Changing a minibinder against a VapC family toxin

The target is a type II toxin-antitoxin system VapC family toxin from an uncultured Caulobacter species.

Target sequence: MNYVLDASMALAMLFDDEVTAETEMALDIVAEVGAVVPSLWRLEVANALRSAALRRRYDIGSLDAMLDQLKQLPISVDGETDERAWGPTLDLSRTEGLPVYDAAYLELALRLDATLLSCDRDLVARARARGLGVIAP

Starting binder: MDERIERLLELAHEILRGNLTRENFEELRRLLRALAEEYRGDPEVVEAAERFIEAADEAEDSGSREAVRELWRAEIRANIALYRAAAR

The predicted pose of the binder on its target:
């Protein structure tokens, strides 16, 4: 079974105040089985953590600690993200009305027949409509 | 990055994935006590290390997934405190 992790769930796994039954399941799955992410995921996580830190007045050291925590999990980067960007991914973005970055996660999950681990309501809805497994709060 | 912090990350991850050996917990506590002593003038580090040790004791005692996940999060709090202390 393959799992695709997006940035929203990665952040939810890190923050104490976002613990739900579903974020706990996702953490167990990623720790034990691993997950696959599109190549843009590292940039999205870094940007999302930076934004969360600015809102919560976290400093640079907090970002480094959180990134180091994620680096220890068995998360692998998909090697086809760039190759698919201007074809299947862009087509999905148009068809589903998703931003291209979100469509990259949907494309990867469809290609791998993977269960999506996400807190993003729009992405989750599209994945479910296409018959994919989803773990979402 | 401090080699002790790298080792704490490795140990916490091994415990998170279900490797609940006495050896892992003993090494984790040893590293935390050493770090707390080194940073004894920093109450944020000392408090975070103490809570991390408490979480390790609970995870070892219970073996529950809940306690193990709480240990992993306690490490995040400890690492934040350590990174802040290093920046000062």
């Amino acid at each position: 079974m393959n799992y695709v992790l997006d940035a929203s769930m990665a952040l939810a796994m890190l923050f104490d105040d976002e613990v739900t039954a579903e974020t706990e399941m996702a953490l167990d799955i990623v720790a034990e089985v691993g997950a696959v992410v599109p190549s843009l995921w590292r940039l999205e996580v870094a940007n999302a953590l930076r934004s969360a830190a600015l809102r919560r007045r976290y400093d640079i050291g907090s970002l480094d600690a959180m990134l180091d925590q994620l680096k220890q999990l068995p998360i692998s980067v998909d090697g086809e993200t760039d190759e698919r960007a201007w074809g299947p991914t862009l087509d999905l973005s148009r068809t589903e009305g998703l931003p291209v970055y979100d469509a990259a996660y949907l494309e990867l999950a469809l290609r791998l027949d993977a269960t999506l681990l996400s807190c993003d309501r729009d992405l989750v809805a599209r994945a479910r409509a296409r018959g994919l497994g989803v773990i979402a709060p | 990055m401090d080699e002790r912090i790298e080792r704490l990350l490795e140990l916490a991850h091994e415990i998170l994935r279900g490797n609940l050996t006495r050896e892992n917990f003993e090494e984790l506590r040893r590293l935390l006590r050493a770090l707390a002593e080194e940073y004894r003038g920093d109450p944020e580090v000392v408090e975070a290390a103490e809570r991390f040790i408490e979480a390790a004791d609970e995870a070892e005692d219970s073996g529950s997934r809940e306690a193990v996940r709480e240990l992993w999060r306690a490490e995040i709090r400890a690492n934040i405190a350590l990174y802040r202390a290093a920046a000062r």

Every structure and outcome here comes from computation, and no affinity has been measured.

Round 1. We begin with E3P+H13Y in the binder's first helix. Glu3 has no lasting target contact, while His13 rests on the target's Gln72 and hydrogen-bonds to its backbone. The pair is predicted to boost binding and becomes the incumbent. Tyr13 hydrogen-bonds to the backbone of target Ala31 and lies against Ala31, Gln72, Leu73 and Pro74. Pro3 makes no steady contact, so the longer aromatic is the likelier cause, though the changes come together.

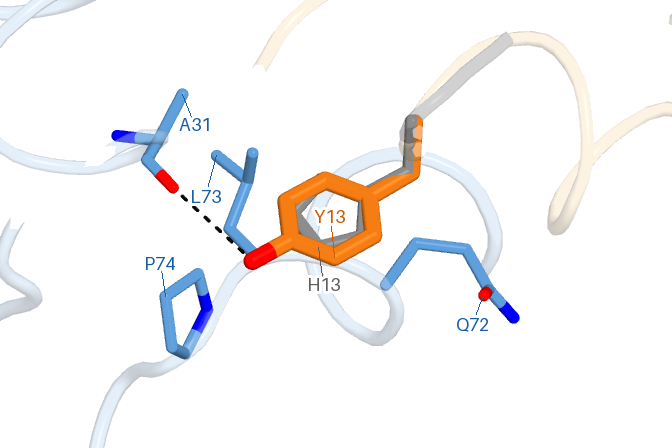
H13Y beside target Ala31, Gln72, Leu73 and Pro74, with the old side chain gray, the new one orange and target residues blue. Only one of the repeated predictions is pictured each time, with dashes for its possible hydrogen bonds; the text follows the consensus of the predictions, so the two can differ.

Round 2. Y83H alters a fourth-helix tyrosine that covers the target's Gly61, Asp64 and Ala65 and hydrogen-bonds to Asp68. The change is predicted to diminish binding. His83 keeps the hydrogen bond but packs only on Ala65, suggesting that the larger ring's coverage matters too.

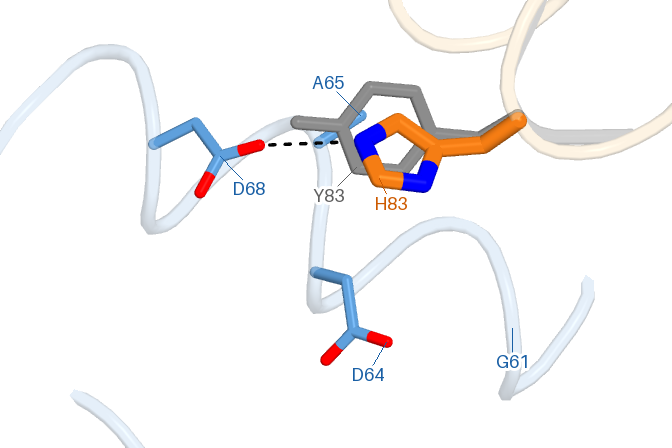
Y83H with target Gly61, Asp64, Ala65 and Asp68.

Round 3. Next is Y13W+L16K. Tyr13 spans the target from Ala31 to Pro74, and Leu16 sits against its Leu27 and Ala31. Together these changes are predicted to diminish binding sharply, and no reliable pose emerges. A charge on that nonpolar patch could be costly, as could a bulkier ring, but we cannot separate them.

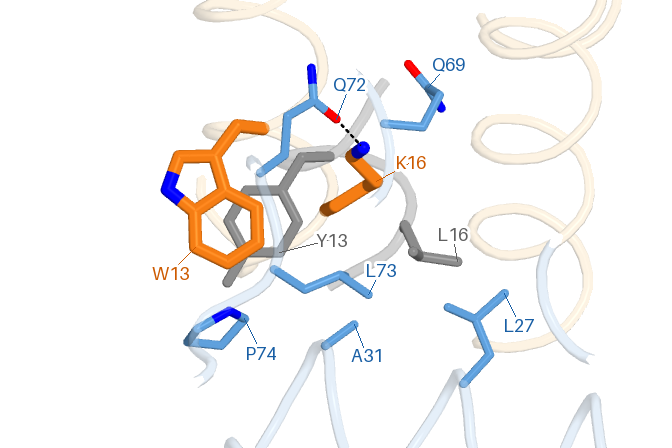
Y13W+L16K near target Leu27, Ala31, Gln72, Leu73 and Pro74.

Round 4. L16W+R84Y replaces the same leucine, along with an arginine that forms a salt bridge to target Asp59. Predicted binding diminishes greatly. The binder cannot be placed with confidence, so crowding by tryptophan near target Leu27 is only a guess.

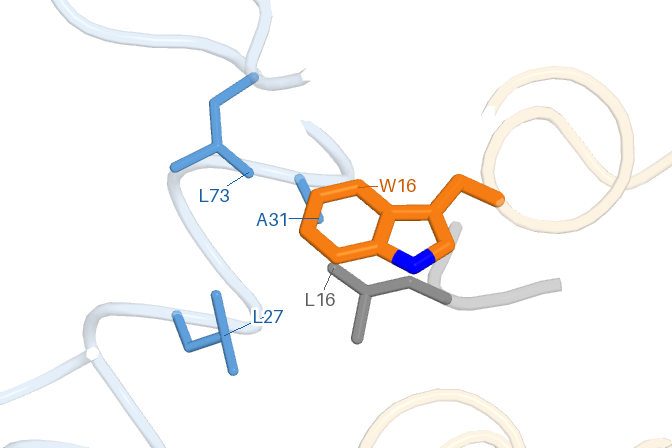
L16W near target Leu27, Ala31 and Leu73.

Round 5. In L9G+L16A, Leu9 starts out against the target's Asp68, Gln69 and Gln72, and Leu16 against Leu27 and Ala31. This combination is predicted to diminish binding severely. Gly9 and Ala16 only graze the target, and the binder's Tyr13 loses Ala31. Small residues probably leave the first helix poorly seated, and glycine may also loosen the helix itself.

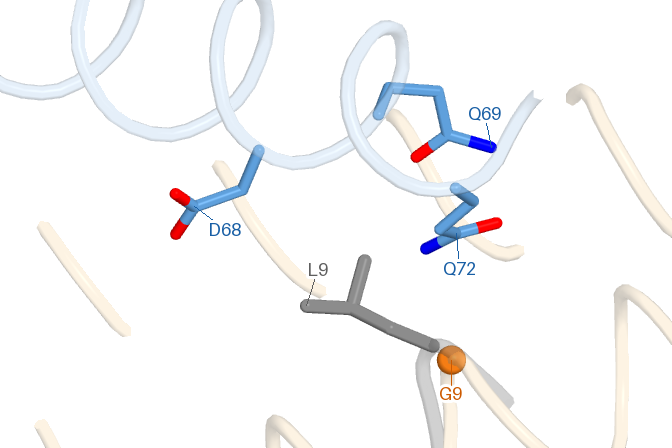
L9G with target Asp68, Gln69 and Gln72.

Round 6. Now take R69L+R84Y. The binder's Arg69 lies along target Leu27 and forms salt bridges with Glu24 and Asp28, while Arg84 pairs with Asp59. The result is predicted to diminish binding steeply. Leu69 still touches Glu24 and Leu27, and Tyr84 touches Asp59, but their salt bridges are gone. Lost charge pairing on this acidic surface is a plausible cause.

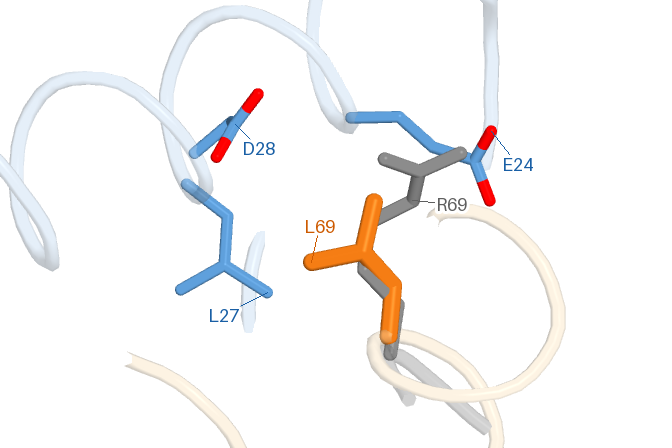
R69L with target Glu24, Leu27 and Asp28.

Round 7. L9S+Y83A changes the binder residues that meet target Asp68, Leu9 by packing and Tyr83 by a hydrogen bond. Binding is predicted to diminish by a wide margin. Ser9 hydrogen-bonds to target Gln72, and Ala83 reaches only Gly61. The new polar contact apparently cannot replace so much lost surface.

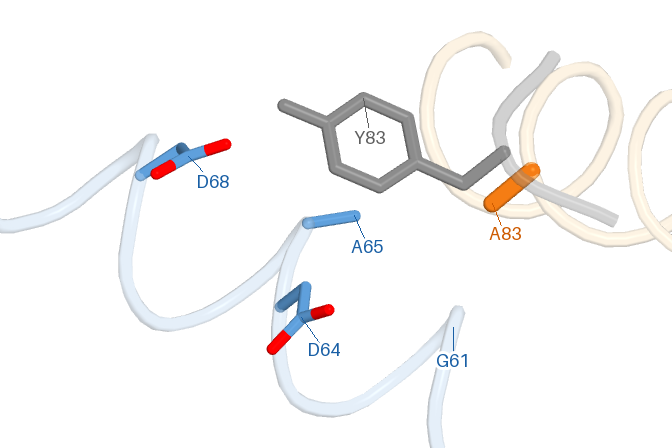
Y83A with target Gly61, Asp64, Ala65 and Asp68.

Round 8. E10Q concerns a glutamate that just brushes the target's Gln72. Predicted binding is essentially unchanged, and the incumbent stays. Gln10 makes the same faint contact, so charge seems to matter little at this edge.

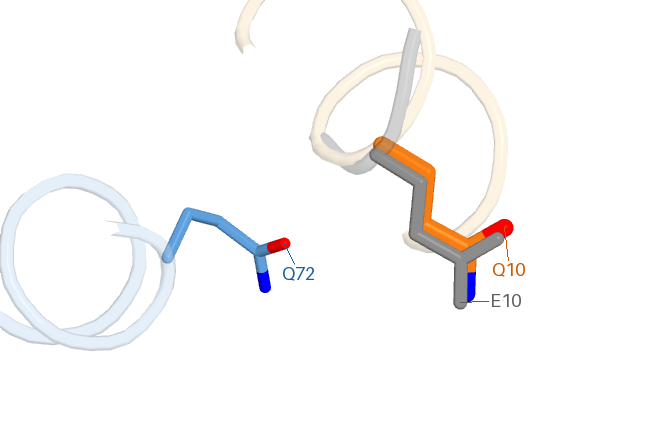
E10Q beside target Gln72.

Round 9. R84E reverses the charge of the arginine paired with target Asp59. It is predicted to leave binding about level and is not kept. Glu84 sits near the like charge of Asp59, yet hydrogen-bonds to its backbone and packs against it and Ser62. These contacts may compensate. The salt bridge looks dispensable, which points toward Arg69 as the costlier loss in round 6.

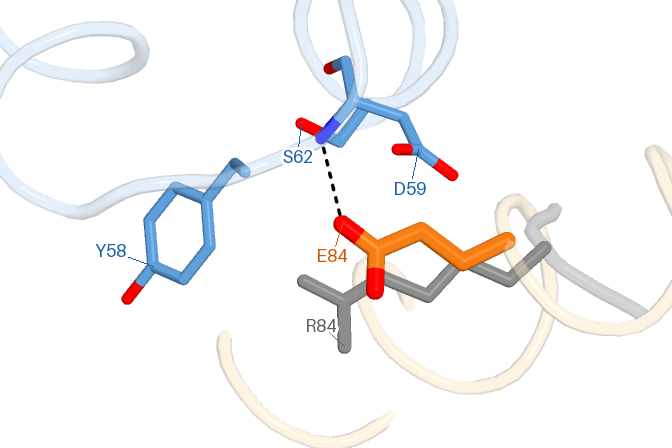
R84E with target Tyr58, Asp59 and Ser62.

Round 10. Y13T swaps out the tyrosine that touches the target's Ala31, Gln72, Leu73 and Pro74. On its own, this is predicted to diminish binding. Thr13 reaches only Gln72, although the binder's Arg17 takes over the backbone hydrogen bond to Ala31. We can infer that tyrosine's broad packing contributes beyond that bond.

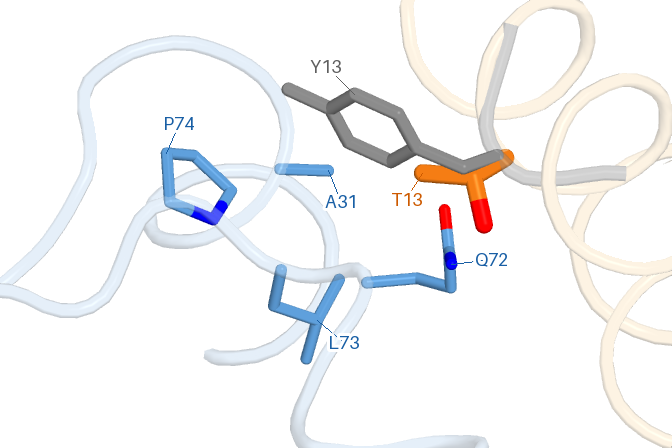
Y13T with target Ala31, Gln72, Leu73 and Pro74.

Round 11. R73H changes a fourth-helix arginine that hydrogen-bonds to the backbone of target Met13. It is predicted to boost binding, giving us a new incumbent. His73 packs against the target's Asp16 and Val19, while the binder's Trp72 picks up the Met13 bond and its Arg65 gains a salt bridge to Glu32. A compact ring may fit this loop better and let its neighbors settle.

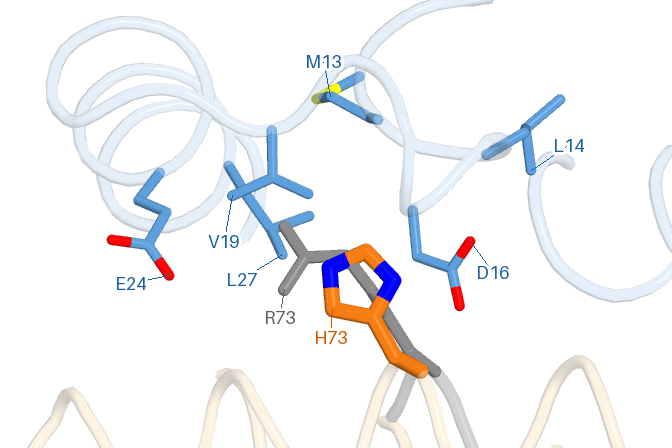
R73H near target Met13, Leu14, Asp16 and Val19.

Round 12. H73E+Y83F replaces that histidine, resting on target Asp16 and Val19, and the tyrosine bonded to Asp68. The pair is predicted to diminish binding drastically, leaving no trustworthy pose. Glutamate might repel Asp16, and phenylalanine lacks the hydroxyl for Asp68. Either could contribute.

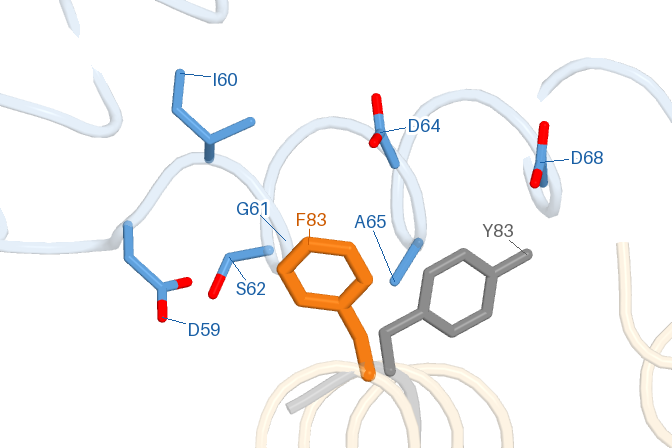
Y83F laid onto the earlier design's pose, near target Gly61, Asp64, Ala65 and Asp68.

Round 13. Consider L16F+W72F. Leu16 contacts the target's Leu27 and Ala31, and Trp72 lies among its Leu27, Gln69 and Leu73 while hydrogen-bonding to the Met13 backbone. These changes are predicted to diminish binding substantially. Phe16 scarcely engages, Phe72 packs but loses the hydrogen bonding, and the binder's Tyr13 lets go of Ala31. This patch seems to need particular shapes as well as hydrophobicity.

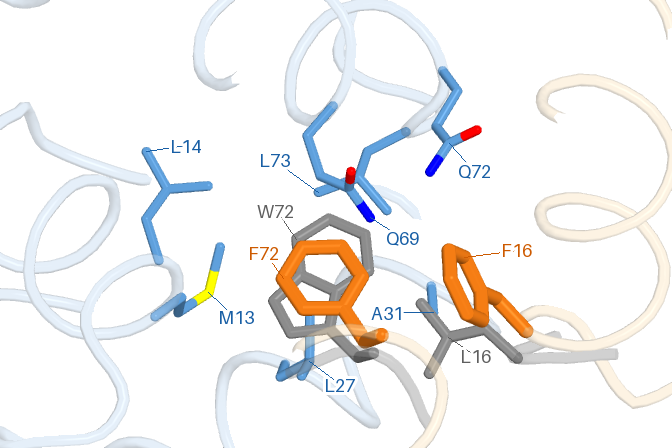
L16F+W72F near target Met13, Leu14, Leu27, Ala31, Gln69 and Leu73.

Round 14. W72D+I76Y changes that same tryptophan and an isoleucine packed on target Leu14 and Gln69. Predicted binding diminishes heavily, and no dependable pose is found. Aspartate would bring charge among leucines, and tyrosine may be too large, but neither is tested alone.

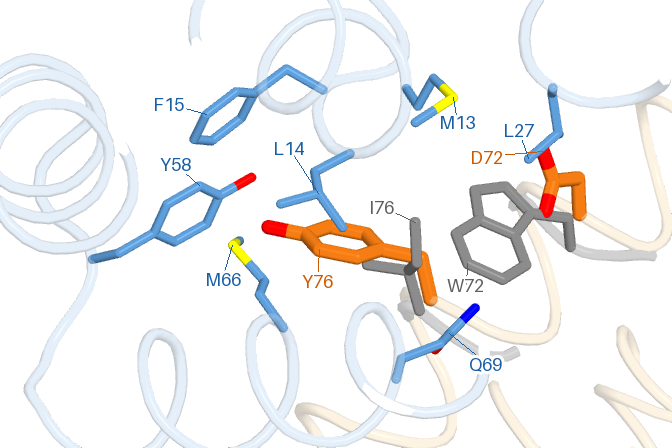
W72D+I76Y laid onto the earlier design's pose, near target Leu14, Leu27, Met66 and Gln69.

Round 15. In Y83F+R84K, the outgoing tyrosine hydrogen-bonds to target Asp68, and the arginine engages Asp59 and Ser62. Chemically similar as they are, the replacements are predicted to diminish binding greatly. Phe83 still packs well but has no bond to Asp68, and Lys84 hardly reaches Asp59. Since position 84 tolerates glutamate, the missing hydroxyl is the stronger suspect, though not an isolated one.

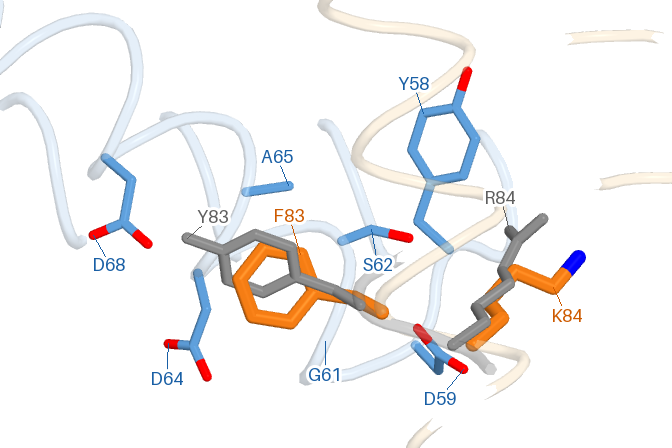
Y83F+R84K near target Asp59, Gly61, Ser62, Asp64, Ala65 and Asp68.

Round 16. E75S+I80M changes a glutamate hydrogen-bonded to target Gln69 and an isoleucine touching Ser62. The combination is predicted to boost binding and takes over as incumbent. Ser75 bonds to Gln69 through both side chain and backbone, Met80 spreads across the target's Tyr58, Ser62, Ala65 and Met66, and the binder's Asn79 gains a bond to Asp68. Fuller packing and one less acid facing an acidic target may both help, even as Trp72 loses its hydrogen bonds.

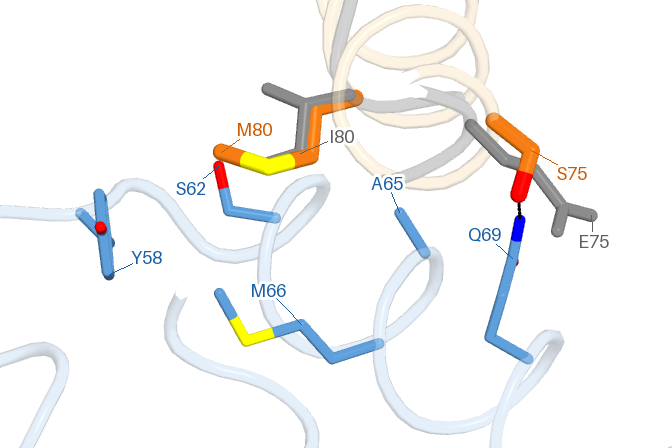
E75S+I80M with target Tyr58, Ser62, Ala65, Met66 and Gln69.

The best design overall carries E3P+H13Y+R73H+E75S+I80M. Its modelled interface is confident, and it is predicted to bind far better than the starting design.

Final binder: MDPRIERLLELAYEILRGNLTRENFEELRRLLRALAEEYRGDPEVVEAAERFIEAADEAEDSGSREAVRELWHASIRANMALYRAAAR

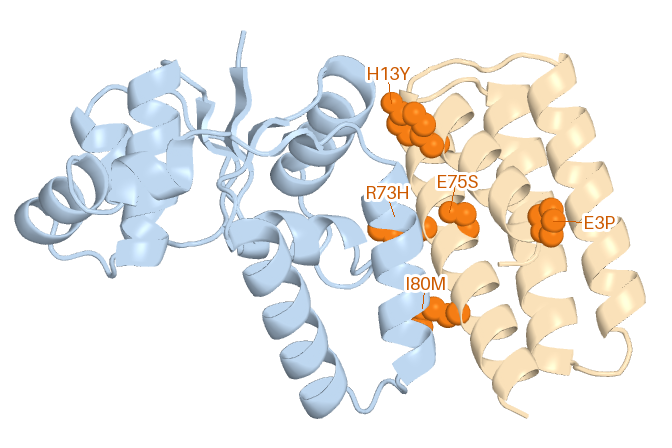
The whole final complex, with the target pale blue, the binder pale orange and side chains that differ from the start as orange spheres.

So what does this target want? The predictions favor well-fitted nonpolar side chains around its Leu14, Leu27, Ala31 and Leu73, supplied by the binder's Leu16, Trp72 and Ile76, with Leu9 alongside on target Gln72. They also favor the binder's Arg69 facing Glu24 and Asp28. The evidence for all of these comes from paired changes.

Single changes make a firmer case for tyrosine at binder position 13, reaching from Ala31 to Pro74, tyrosine at 83, covering Gly61 to Ala65 and bonding to Asp68, and histidine at 73 beside Asp16. A small polar residue at 75 and a long, flexible nonpolar one at 80 are favored together, while positions 10 and 84 allow some freedom in charge.

The predictions argue against shrinking the leucines or tyrosines, adding charge or extra bulk at the nonpolar patch, placing an acid at binder position 73, and giving up the hydroxyl of Tyr83.